Researcher: The target is a NADAR family protein, with this sequence: MTEEIRFYRAVGPYGFLSNLYRQPLFFEGRFFRSAEDAYQYGKPRKTEVADWLVAAPSPHLCAAAAHALFAFDVRPDWNQIKLERMRQVLRAKFTQHRELKLSLLQTGDARLIEESATDAFWGIGKTRKGKNMLGVLLMEIRQELREEKDGR

The starting minibinder is: SARERARRAARELKALRRRMTEASFLEFYDEASRILREGFGEDDEDVDVPEVLDEEGLDDVEPYRR

Computed backbone of the complex, before any changes:
Amino acid sequence: MTEEIRFYRAVGPYGFLSNLYRQPLFFEGRFFRSAEDAYQYGKPRKTEVADWLVAAPSPHLCAAAAHALFAFDVRPDWNQIKLERMRQVLRAKFTQHRELKLSLLQTGDARLIEESATDAFWGIGKTRKGKNMLGVLLMEIRQELREEKDGR
Amino acid sequence: SARERARRAARELKALRRRMTEASFLEFYDEASRILREGFGEDDEDVDVPEVLDEEGLDDVEPYRR
């Protein structure tokens, strides 16, 4: 029987899986207060818009500000690059913080599922049939960290 | 309540987006910042911001969300 871990909010025992979890990480030459900020920073065409996003008082307000962007604010190739950007951000998050690395490894072989009702790409969406790509990336990074441990 | 404030903020943001043109773009960010700060506090984690924005119809105009 495969164990499932369902997460969404940045609180509780699995809150560390949320992009909104407040854990500073270094990415692309600067610190971001969360994976959400680091991810969203790459979305706008213009740096001043990206700076506006991460100037929000919190990671969830950064996400809300990113939700307010129009198509002319967003880099035209965002949909082609966003998966790999998220992977790189998550890799930074879980390699830079030993406690988070250990917590992720402690999820064993459980399926990691982002229970977002509004996002069927990153989470499972309202119908619960979404792609769960955030969970997929987290499980892939978990496996990478496990294999890295074998080489140490 | 925090949810009522968030709903008002979402409606305000929706109205702002309807009025926005490319020529008024910089004014959008100043006003959007005010709406977000006043409607969605740092301690409003009880409020699911994506859900509120979806309920008020903002998700319909942002195919790039997340």

Modeller: All structures and outcomes here are computed by structure prediction, and none is measured in an experiment.

Researcher: What happens with R to Q at position 37 and E to D at position 51?

Modeller: The pair is predicted to weaken binding. Binder R37, in helix 2, lies against target P57, while E51 in helix 3 only grazes target T118. Both replacements are shorter, but the variant has no reliable pose to show which matters.

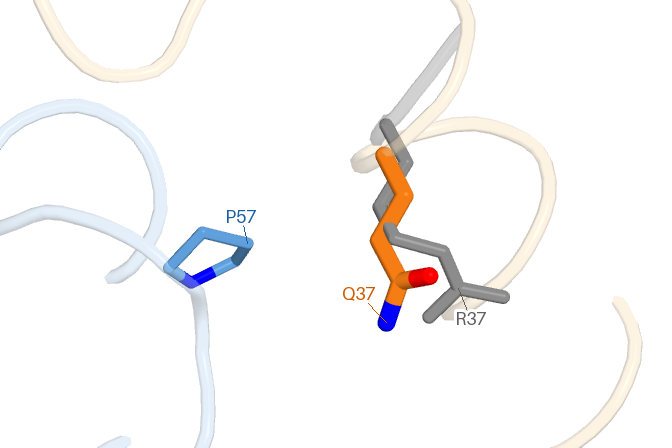
R to Q at position 37 near target P57, with the old side chain gray, the new one orange and target residues blue. Throughout, dashed lines are the polar contacts of just the one model drawn; the text counts only contacts that most of the models share.

Researcher: And R to I at position 17 with Y to F at position 29?

Modeller: That is predicted to be neutral. In helix 1, I17 keeps target A68 and trades F70 for F72, but loses arginine's hydrogen bond to the target H67 backbone. In helix 2, F29 still meets target V49 and W52, without the hydroxyl that bonded to D73. Both hydrogen bonds seem dispensable here.

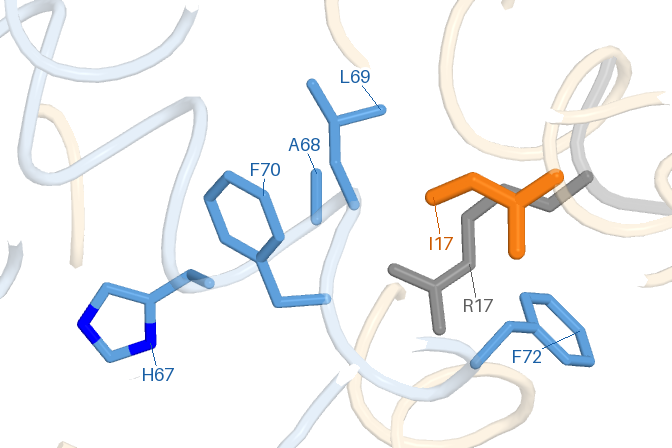
R to I at position 17, with target H67, A68, F70 and F72.

Researcher: What about D to E at position 54 and R to L at position 66?

Modeller: The ranking hardly moves. Binder E54, in helix 3, keeps the contact with target T118. At the binder's tip, leucine gives up arginine's salt bridges to target E114 and D119, along with its other bonds. The contacts don't explain why that costs so little.

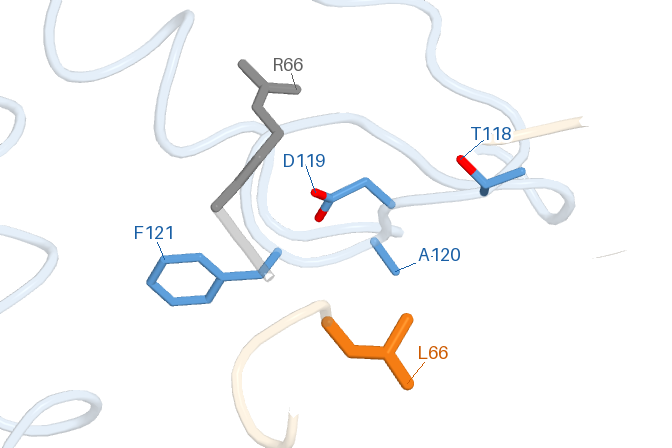
R to L at position 66 near target T118, D119 and F121, with the old binder overlaid on the new pose.

Researcher: L to E at position 13, with M to L at position 20?

Modeller: This is a poorer predicted binder, with no dependable pose. Originally, L13 in helix 1 touches target A68, and loop residue M20 touches target F70. A charge beside alanine's methyl group could be costly, though the two swaps aren't separated.

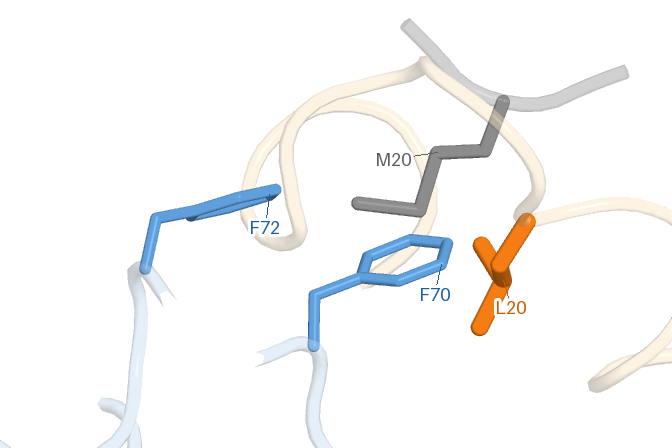
M to L at position 20, with target F70 and F72.

Researcher: What does R to I at position 17 do alone?

Modeller: It ranks about level with the best design so far, still the starting one. Isoleucine keeps target A68 but loses F70 and the bond to H67. New salt bridges elsewhere might compensate.

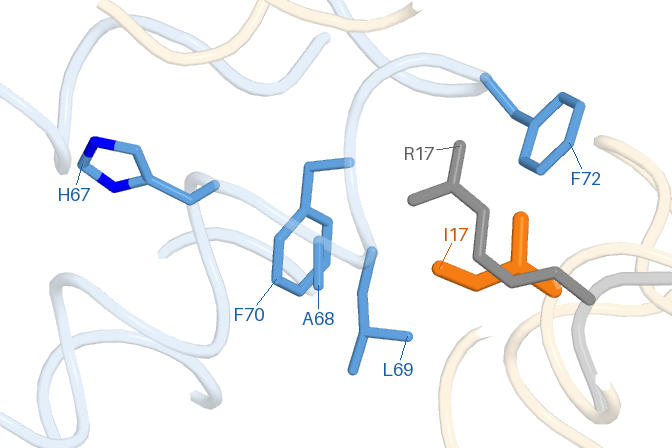
R to I at position 17, beside target H67, A68, L69 and F70.

Researcher: How about F to H at position 40 and E to M at position 42?

Modeller: The modelled interaction gets weaker. Binder F40, at the end of helix 2, rests on target L61, and loop residue E42 on target P57. The more polar histidine may suit leucine less well, but the new pose is uncertain and either swap could be responsible.

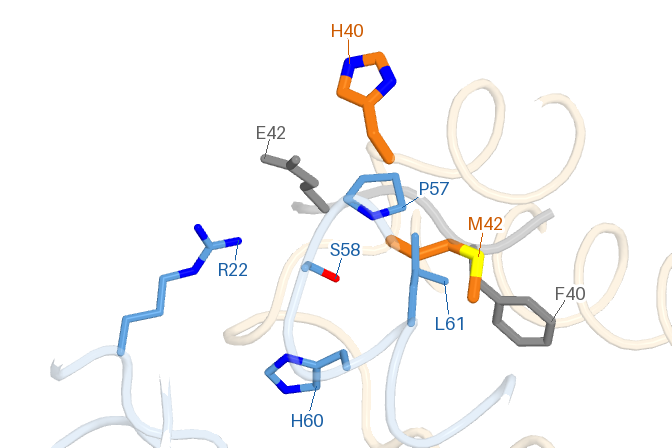
F to H at position 40 and E to M at position 42, near target P57, H60 and L61.

Researcher: And D to E at position 46 with E to K at position 62?

Modeller: Predicted binding is essentially unchanged. Both sit in binder loops: D46 brushes target R9, and E62 forms a salt bridge with target K43. Neither replacement holds a lasting contact, so that bridge appears expendable in this design.

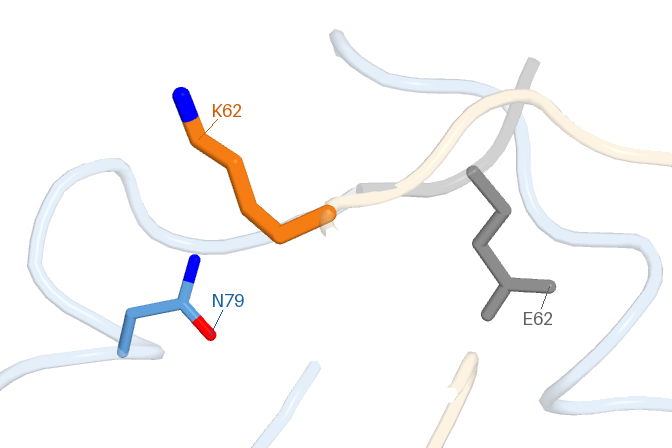
E to K at position 62 near target N79, with the old binder overlaid on the new pose.

Researcher: What about L to Q at position 13 alone?

Modeller: It is predicted to be deleterious, and the binder cannot be placed with confidence. As with glutamate, a polar group replaces the leucine touching target A68. This position probably needs hydrophobic character, whether for that contact or for the binder's own fold.

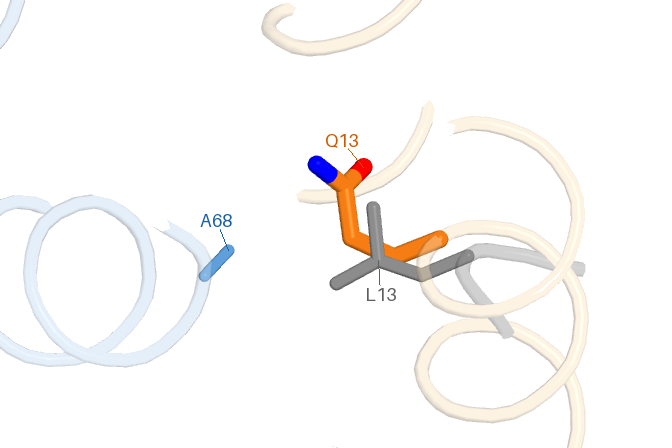
L to Q at position 13, with target A68.

Researcher: R to V at position 65?

Modeller: The swap is predicted to be neutral. In the binder's tail, arginine only skims target K43, H67 and D119. Valine touches target V74 and bonds to K43 through its backbone, but hydrogen bonds lost from binder R17 and R66 may offset this.

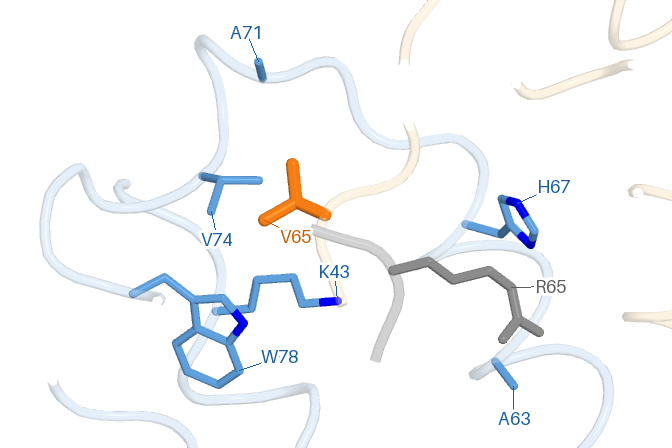
R to V at position 65, with target K43, H67 and V74.

Researcher: M to A at position 20, together with D to N at position 43?

Modeller: This variant ranks better and becomes the best design so far. Binder A20 still reaches target F70, so a methyl group seems sufficient there. Loop position 43 has no persistent contact before or after, but neighbouring D44 gains a hydrogen bond to target H60. Removing a charge might help that acidic loop settle, though neither swap can be credited alone.

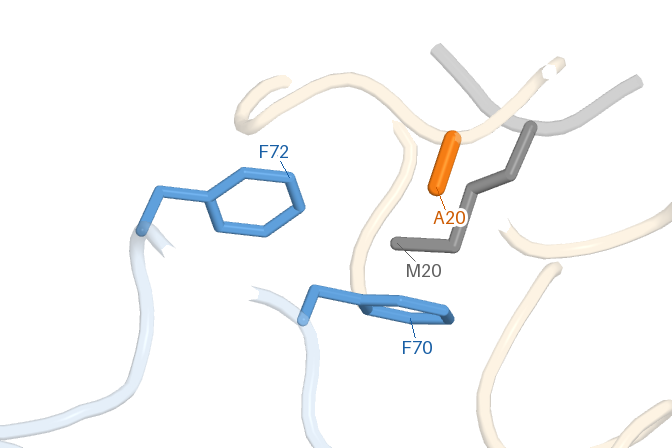
M to A at position 20, with target F70 and F72.

Researcher: On that design, D to L at position 48 and D to Y at position 54?

Modeller: The modelled interaction stays about the same. Binder L48, in a loop, loses aspartate's hydrogen bond to target Y8 but lies against Y8 and R9, perhaps an even trade. Y54 keeps target T118, just as aspartate and glutamate do.

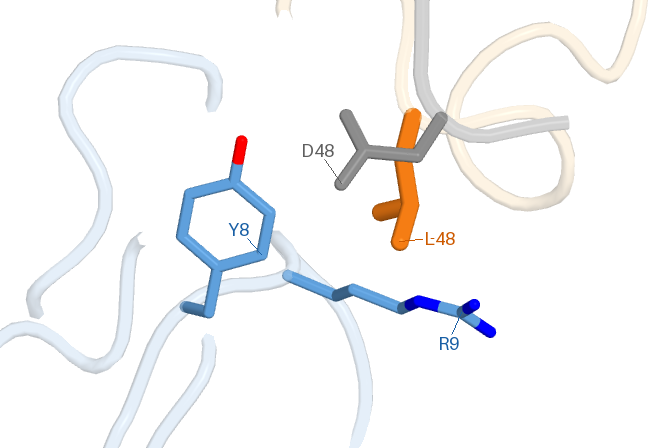
D to L at position 48, with target Y8 and R9.

Researcher: What about P to L at position 50?

Modeller: It ranks about the same and is not kept. Proline, early in helix 3, is marginally in reach of target Y8, H67 and T118, whereas leucine settles against A63 and H67. Binder D44 and D59 lose hydrogen bonds to target H60 and H67, possibly cancelling the gain.

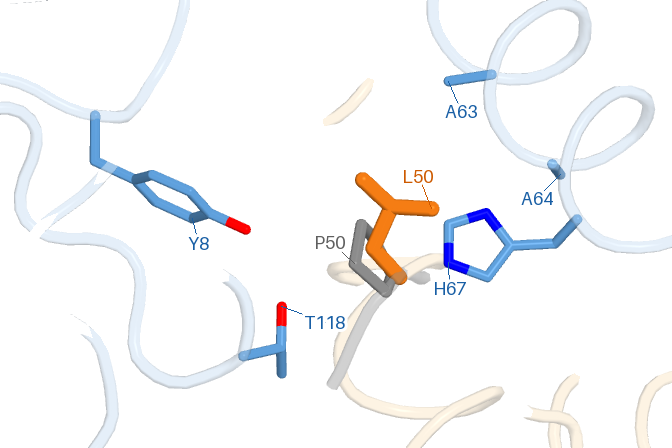
P to L at position 50, with target Y8, A63, H67 and T118.

Researcher: And F to P at position 25 with F to Q at position 28?

Modeller: The pair is predicted to strengthen binding greatly, and both swaps carry forward. In the preceding design, these helix 2 phenylalanines offer the target little: F25 grazes target D73, and F28 has no stable contact. Now P25 lightly touches target F70, F72 and D73, while Q28 and binder L16 both meet F70. Binder Y29 also gains a backbone hydrogen bond to target W52. Removing two bulky rings may let F70 nestle between the helices, but each swap's share is unknown.

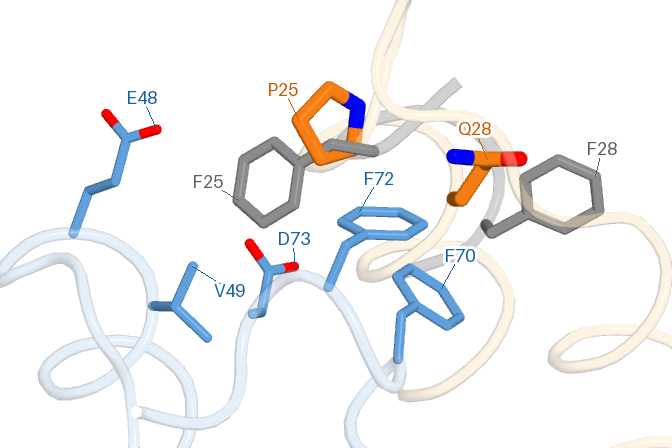
F to P at position 25 and F to Q at position 28, with target F70, F72 and D73.

Researcher: F to E at position 40, with R to Q at position 65?

Modeller: That ranks far worse, with no trustworthy pose. Binder F40 sits lightly against target H60 and L61, and R65 bonds to target K43 through its backbone. Since valine is tolerated at 65 in the starting design, the charge beside L61 is the likelier cause, though it isn't isolated.

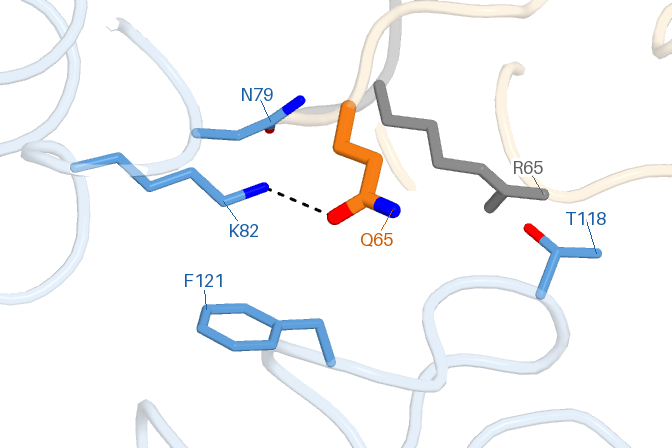
R to Q at position 65, with target N79, K82, T118 and F121.

Researcher: S to T at position 33, with E to K at position 62?

Modeller: Together they are predicted to weaken binding. In helix 2, T33 keeps serine's hydrogen bond to target W52, while K62 loses the one glutamate now makes to target N79. The earlier variant with K62 is neutral, so either that position matters more in this design or threonine's extra methyl fits poorly.

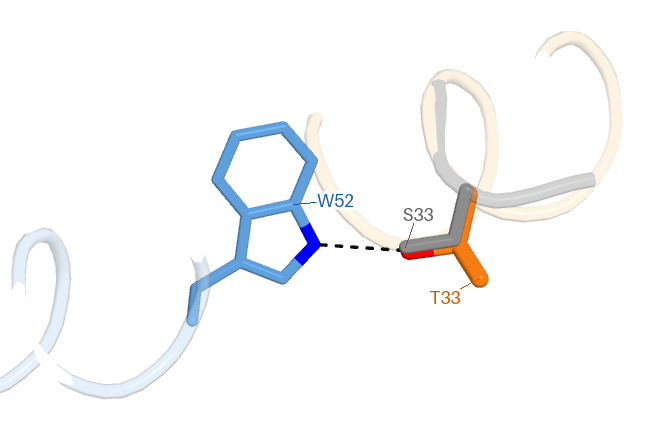
S to T at position 33, with target W52.

Researcher: And P to L at position 50, now with P25 and Q28 present?

Modeller: This is a better predicted binder, and the swap is kept. Leucine replaces proline's faint contacts with target Y8 and T118 by nonpolar contact with A63. Binder F40 firms up against target L61, and binder L58 gains a backbone bond to target H67, although some other contacts go. The same swap is neutral earlier, so its value appears to depend on the changes in helix 2.

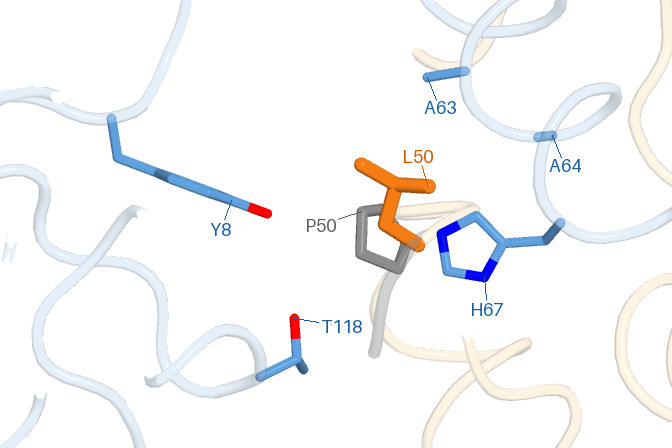
P to L at position 50, with target A63, A64, H67 and T118.

Researcher: Which design is best overall?

Modeller: The one carrying A20, P25, Q28, N43 and L50. It ranks far better than the start, with a confidently predicted interface: SARERARRAARELKALRRRATEASPLEQYDEASRILREGFGENDEDVDVLEVLDEEGLDDVEPYRR

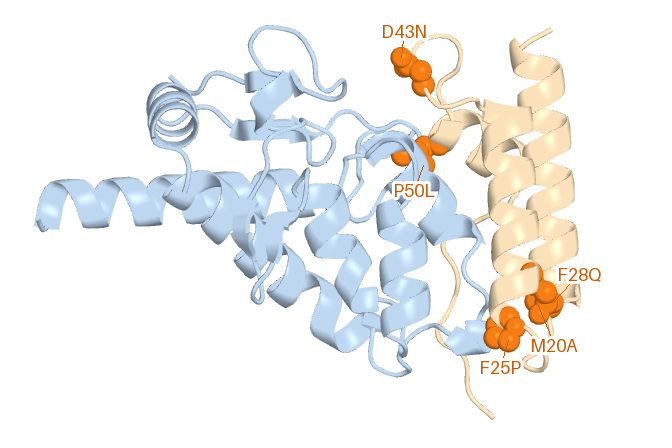
The final complex, with the target pale blue, the binder pale orange and side chains that differ from the start as orange spheres.

Researcher: What does this target want from a binder?

Modeller: The predictions favor covering its nonpolar surface with side chains that fit without excess bulk. Target F70 is surrounded by binder L16, R17, A20, Q28 and Y29, in a design with a small residue at 20 and no aromatic rings at 25 and 28. Target W52 takes a ring at binder 29, alanine at 32 and a hydrogen bond from serine at 33. Hydrophobic binder residues F40, L36, L50 and L53 line the target helix from L61 to H67.

The predictions argue against polar residues at binder 13 and, less certainly, at 40. Binder R37 with E51, and S33 with E62, are safer left alone, since changing either pair ranks worse. Positions 17, 48, 54, 65 and 66 tolerate the swaps tried, so close nonpolar fit appears to count for more than any one peripheral salt bridge.